A long, exposed helical surface offers a binder no deep pocket to fill. The site on this DUF904 domain-containing protein posed that problem: its leucines and isoleucines lay among glutamates, lysines and arginines, so a partner had to cover nonpolar side chains while accommodating the charges beside them.

Target sequence: MKAQLEQRLTQLRAEFESGRKMLADLETRKTEIQQSLLRISGAIQVLEEELGKFSGDSPDTKNTDSQSAGGGE

Starting design, an 89-residue minibinder that met the target with two helices: PSPAERALRRILRAALRIKSRFGDLASLMRNLVADKKRRGSAITDSAEDKEVLFGEADEMLDELLEGVGERMRRVGRLIRRTRRAIRRV

Predicted starting complex, target first:
């Protein structure tokens, strides 16, 4: 009776700690991916600034992105 | 080709490389979701614990997917603008 309850408590603690470890692992991975996205944002910004040196192309032109499927030659 | 055209084509190549990285990142994120949901099911049979674990994991992934989507749209606009500039050279 007492030994069965103690064994159940040990099992529940193990399950709880496994769940906490899973969430901590996800949070670590989220942070790594967010850092990659920040670096990508910086790279995009540099390219936008370099493109701006060729001047004239106002960013708020018409919405034409739906027609840009794969036609490059 | 003019120096301006060469510079614009370098910008285009760099932007296309960034775009290709999102394909790899999206696959990595989908695999991460599937793996953590599978591990969460193996950790506990409790419906309440599953709702807590899966809900938090889903929220983390939704935030990441939104961030990826925003940057994908931004680089798509950059590519289109660069191609227009090349045509004007």
């Amino acid at each position: 009776m007492k030994a069965q309850l103690e064994q159940r408590l040990t099992q529940l603690r193990a399950e709880f700690e496994s769940g906490r470890k899973m969430l901590a692992d996800l949070e670590t991975r989220k942070t790594e991916i967010q850092q990659s996205l920040l670096r990508i944002s910086g790279a995009i910004q540099v390219l936008e600034e370099e493109l701006g040196k060729f001047s004239g192309d106002s960013p708020d032109t018409k919405n034409t992105d739906s027609q840009s499927a794969g036609g490059g030659e | 080709p003019s120096p301006a055209e060469r510079a614009l084509r370098r910008i285009l190549r760099a932007a296309l490389r960034i775009k290709s990285r999102f394909g790899d990142l999206a696959s990595l994120m989908r695999n991460l979701v599937a793996d953590k949901k599978r591990r969460g099911s193996a950790i506990t049979d409790s419906a309440e614990d599953k709702e807590v674990l899966f809900g938090e994991a889903d929220e983390m992934l939704d935030e990441l997917l939104e961030g990826v989507g925003e940057r994908m749209r931004r680089v798509g606009r950059l590519i289109r603008r660069t191609r227009r500039a090349i045509r004007r050279v």

Every structure and binding outcome described here was computed, and none was measured. Each variant was made from, and compared with, the best design up to that point, called the reference.

## Variant 1: A7->M and F22->I

In the binder's first helix, A7 rested against target F54, and F22 against target I40. Replacing them together, A7->M and F22->I, was expected to reduce affinity sharply, and the starting design remained the reference. No reliable bound arrangement emerged. The longer methionine or the β-branched isoleucine may have fitted poorly, but their effects could not be separated.

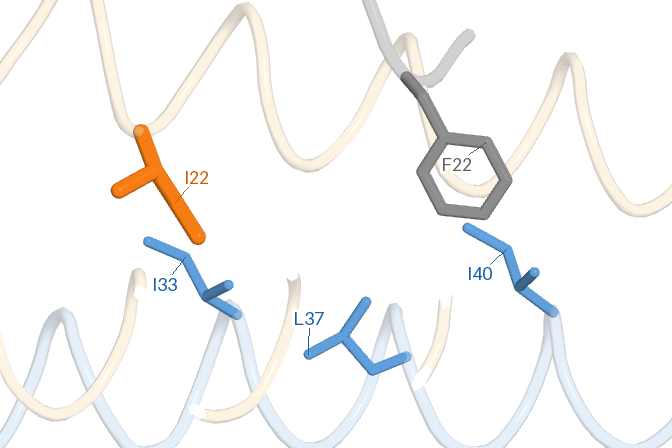
F22->I overlaid on the earlier pose, with the old side chain gray, the new one orange, and target I33, L37 and I40 blue. Here and below, any dashes link polar atoms that lie close in one sampled model; the description keeps to bonds found in a majority of the models.

## Variant 2: R81->K

R81->K kept the positive charge of a second-helix residue that lay against target L51. Predicted affinity hardly moved, so arginine stayed. Lysine only grazed L51, while binder M29 and K36 gained contacts with target I33 and M22, respectively, perhaps offsetting the loss.

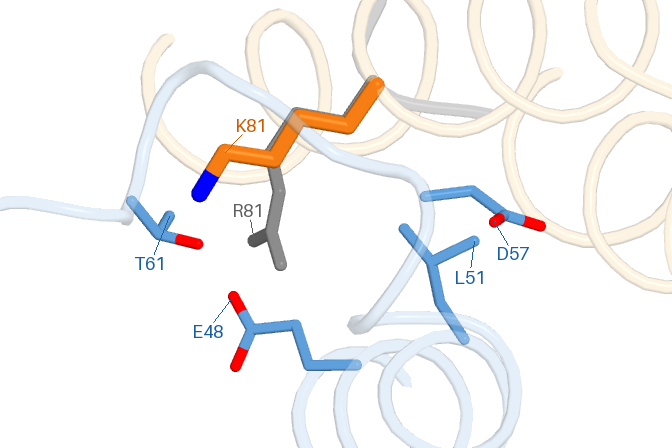
R81->K beside target E48 and L51.

## Variant 3: K36->F

Binder K36, in the first helix, made only glancing contact with target M22. K36->F was expected to enhance affinity, and this variant became the reference. The ring settled against target M22, L23 and L26, a nonpolar patch that probably suited it better than a flexible, charged lysine. Elsewhere, binder M29, L64 and V75 gained contacts with target I33, Q34 and I44, respectively.

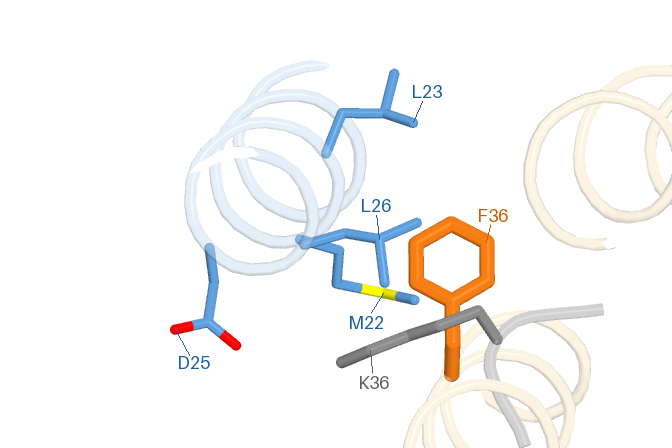
K36->F with target M22, L23, D25 and L26.

## Variant 4: M60->R and V75->A

M60->R and V75->A altered the second helix, where M60 covered target L26 and K30, and V75 met target I44. A large reduction in affinity was predicted, and neither replacement was kept. The binder shifted: R60 merely brushed target L23 and E27, A75 brushed target L37, and the salt bridge from binder E63 to target K30 broke. Either added positive charge near K30 or lost nonpolar bulk could have been responsible.

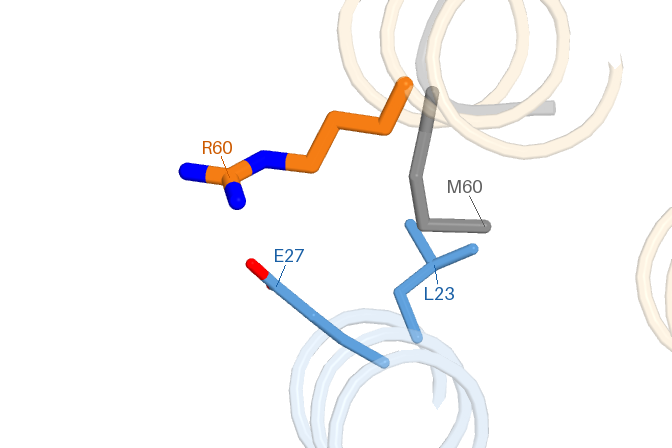
M60->R near target L23 and E27, with the old binder overlaid on the new pose.

## Variant 5: L28->D

L28->D placed a negative charge in the first helix, where leucine had lightly touched target R29 and I33. Expected affinity was essentially unchanged, as was the reference. Aspartate found no lasting partner, even in R29, which suggested that this position lay at the edge of the interface.

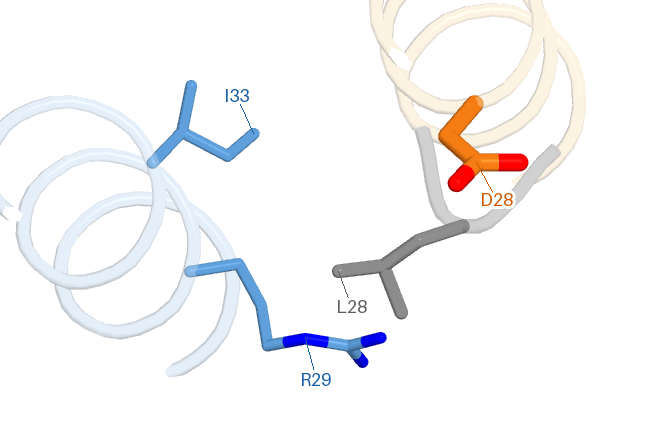
L28->D near target R29 and I33.

## Variant 6: V68->T

Binder V68, in the second helix, sat against target L37. V68->T, which exchanged a methyl group for a hydroxyl, made little difference to predicted affinity and was not adopted. Threonine retained only faint contact with L37, so close packing here apparently contributed little.

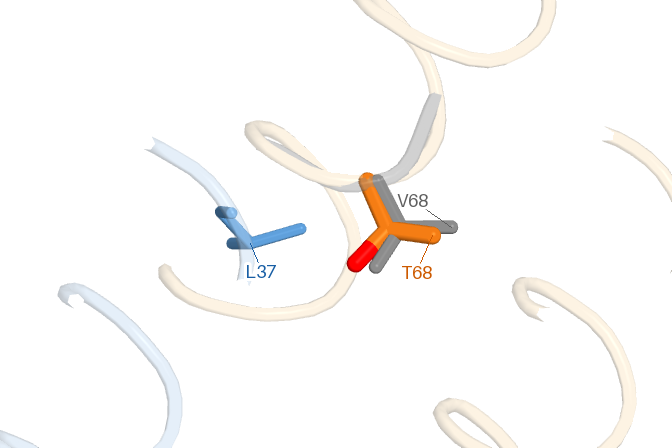
V68->T beside target L37, with the old binder overlaid on the new pose.

## Variant 7: R81->Y and A85->Y

Near the binder's C-terminus, R81 leaned on target L51, which A85 just reached. R81->Y with A85->Y was expected neither to enhance nor to reduce affinity appreciably, and the reference stood. Y85 spread over target L51, F54 and S55, but Y81 drew away from L51, and binder R74 lost its packing against target E48. Gains and losses may have cancelled.

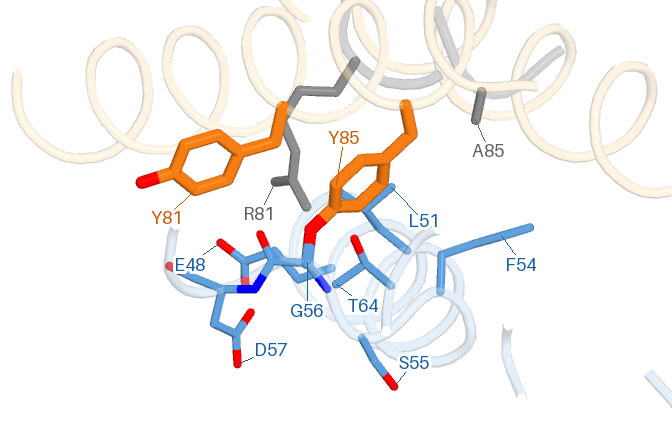
R81->Y and A85->Y with target E48, L51, F54 and S55.

## Variant 8: L64->V

L64->V shortened a second-helix side chain that touched target K30, I33 and Q34. The replacement was predicted to enhance affinity and was carried forward with F36. Valine itself kept only K30, but binder F22, M29 and E56 gained contacts with target L37, K30 and L23, respectively. A smaller residue may have let the surrounding helices settle more closely.

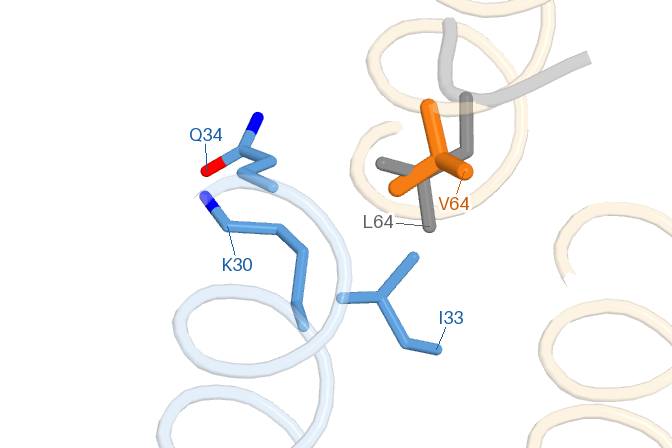
L64->V with target K30, I33 and Q34.

## Variant 9: L25->S

In the first helix, binder L25 lay across target I33, S36 and L37. L25->S left expected affinity about where it was, and leucine was retained. The small, polar serine only skimmed I33 and L37. The contacts did not explain why losing this packing cost so little.

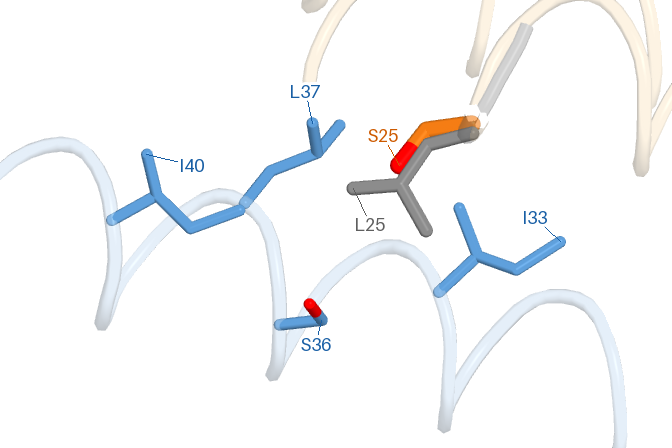
L25->S with target I33, S36, L37 and I40.

## Variant 10: R21->F and L25->I

R21->F and L25->I changed neighboring turns of the first helix, where R21 met target I40 and L25 met target I33, S36 and L37. Together they were expected to reduce affinity greatly, and both were discarded. The binder could no longer be placed with confidence. Lost charge, a rigid ring or β-branching might each have mattered; the tolerance of serine at position 25 did not establish that isoleucine was harmless.

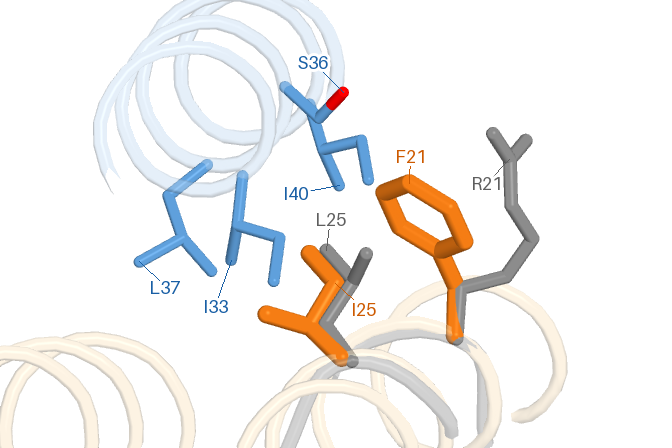
R21->F and L25->I overlaid on the earlier pose, near target I33, S36, L37 and I40.

## Variant 11: L25->Y

L25->Y introduced an aromatic ring where leucine covered target I33, S36 and L37. No clear change in affinity was predicted, so the reference held. Tyrosine preserved those contacts and reached target I40, while binder E63 lost a hydrogen bond to target Q34. Since serine had also been tolerated, side-chain size seemed to matter little here.

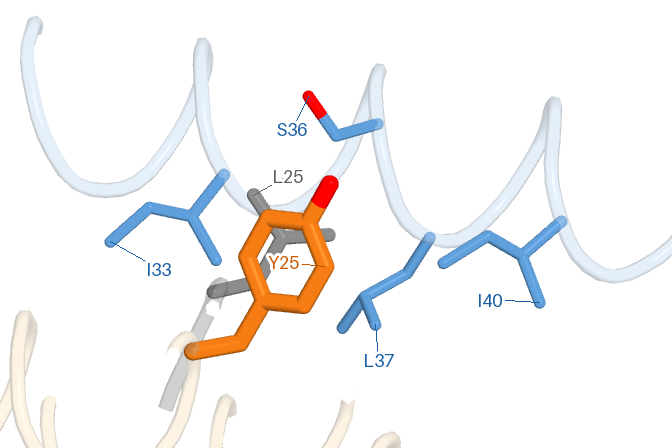
L25->Y with target I33, S36, L37 and I40.

## Variant 12: A4->Y and F36->I

Toward opposite ends of the first helix, A4 touched target F54, and F36 covered target M22, L23 and L26. With A4->Y and F36->I, expected affinity stayed level, and neither was kept. Y4 packed against F54 and hydrogen-bonded to its backbone, while I36 held M22 and L26 but not L23. Isoleucine may have been an adequate nonpolar substitute, or tyrosine may have masked its cost.

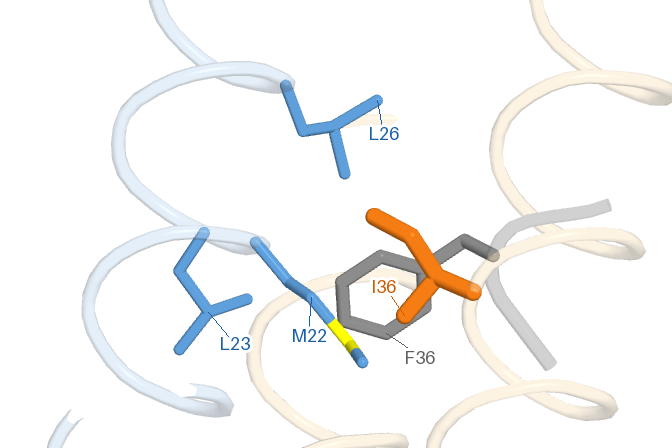
F36->I with target M22, L23 and L26.

## Variant 13: L78->A

L78->A trimmed a second-helix leucine that nestled among target L47, E48 and L51. This single replacement was expected to reduce affinity severely and was rejected. The pose shifted, leaving alanine in marginal contact with target I44. Binder I11 lost target L51, and even the distant binder I43 and L53 lost target M22 and L23, respectively. The leucine's bulk probably helped hold the whole binder in register.

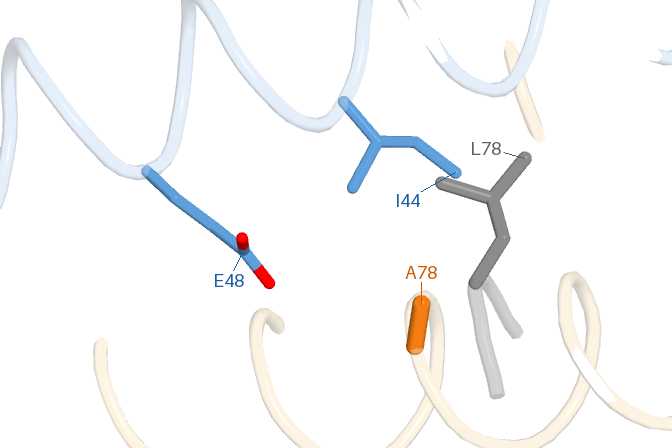
L78->A near target I44 and E48, with the old binder overlaid on the new pose.

## Variant 14: F22->L and D49->I

Binder F22 contacted target L37, I40 and I44, whereas D49, early in the second helix, had no stable target partner. Enhanced affinity was predicted for F22->L with D49->I, and both entered the reference. L22 kept only I40, but I49 reached target L12 and F16, and binder M60 gained target L23. Covering a further nonpolar patch was a plausible source of the gain, although neither replacement was tested alone.

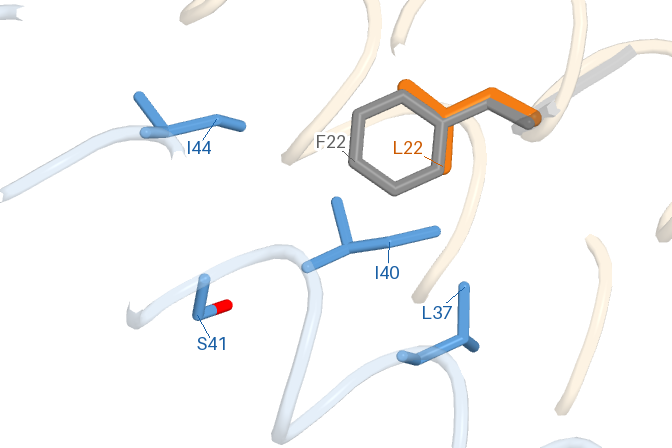
F22->L with target L37, I40, S41 and I44.

## Variant 15: I11->Y

Binder I11, in the first helix, fitted against target L47, E50 and L51. I11->Y was expected to leave affinity much the same and was not retained. Tyrosine kept L47 and E50, hydrogen-bonded to the latter, and exchanged L51 for target F54, while binder V75 lost target I44. The new interactions may only have compensated for those given up.

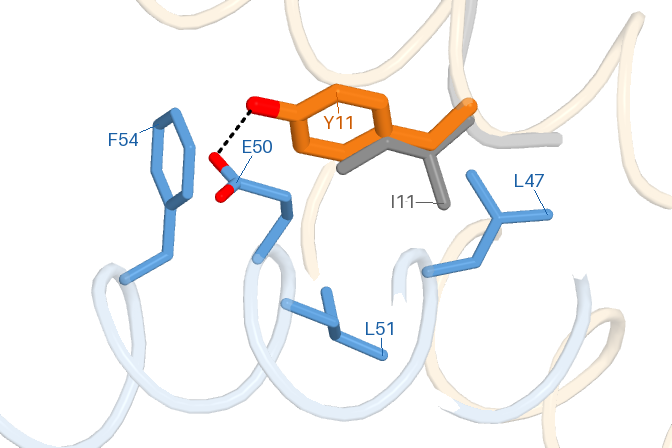
I11->Y with target L47, E50, L51 and F54.

## Variant 16: R39->Y

R39->Y replaced an arginine that rested on target M22 late in the first helix. Predicted affinity was similar, leaving the reference in place. Tyrosine rested on the same methionine, suggesting that either a ring or the aliphatic stem of arginine could supply this contact.

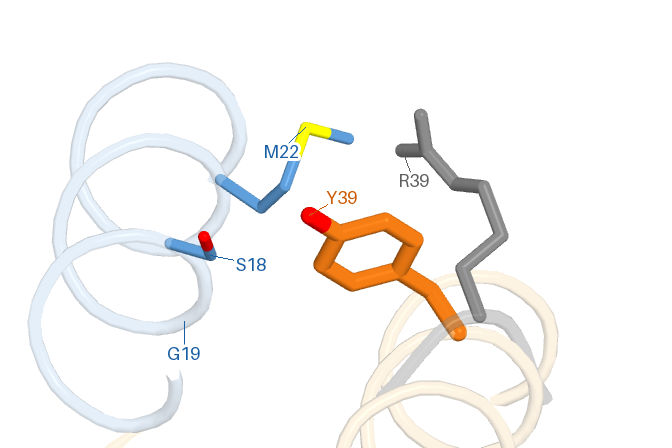
R39->Y with target S18, G19 and M22.

## Variant 17: L32->F

Binder L32, in the first helix, lay alongside target R29. L32->F brought no appreciable change in expected affinity, and leucine stayed. The ring kept R29 and added target I33, perhaps to little benefit because binder L25, L28 and M29 already covered that isoleucine.

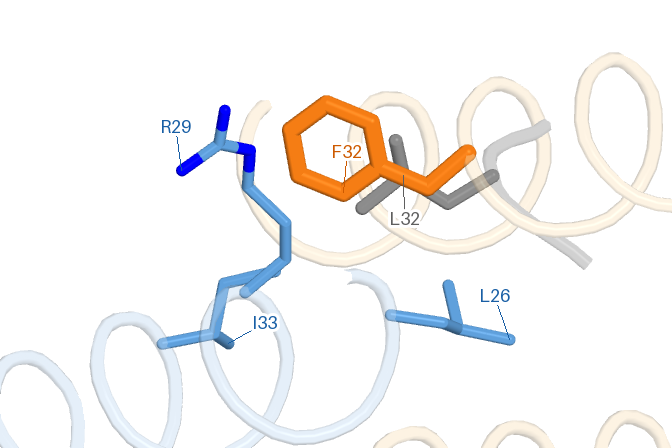
L32->F with target L26, R29 and I33.

## The resulting design

The best design was variant 14, which carried F22->L, K36->F, D49->I and L64->V. Together these were expected to enhance affinity greatly over the starting design, and the interface was predicted with confidence.

Final sequence: PSPAERALRRILRAALRIKSRLGDLASLMRNLVADFKRRGSAITDSAEIKEVLFGEADEMLDEVLEGVGERMRRVGRLIRRTRRAIRRV

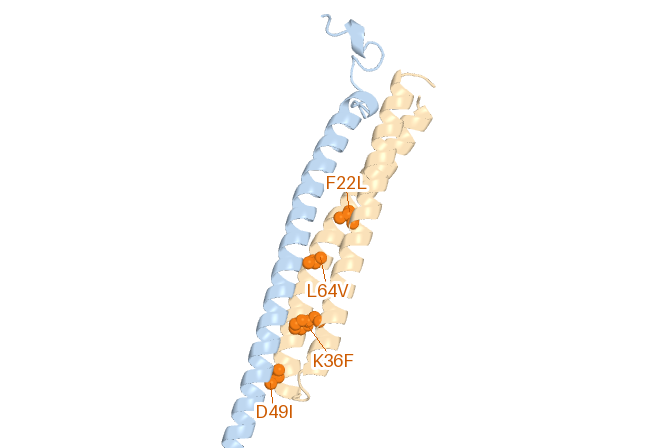
The final complex, with the target pale blue, the binder pale orange, and side chains that differ from the start as orange spheres.

The predictions favored nonpolar coverage along the length of the target's helical face. The clearest evidence supported a leucine at binder position 78 against target L47, E48 and L51, a large nonpolar residue at 36 against target M22, L23 and L26, and the compact valine over leucine at 64. Isoleucine at 49, reaching target L12 and F16, was favored jointly with leucine at 22. Polar contacts accompanied this packing, although they were not tested directly: binder E56, E63 and R74 formed salt bridges with target R20, K30 and E48, respectively, and binder R71 hydrogen-bonded to target S41 and the L37 backbone.

The predictions argued against L78->A and against three combinations: M60->R with V75->A, A7->M with F22->I, and R21->F with L25->I. Aromatic rings at binder positions 11, 25, 32 and 39 offered no clear advantage. Overall, they favored nonpolar side chains sized to their surroundings and directed at uncovered patches of the target, with little reward for extra bulk where contact already existed.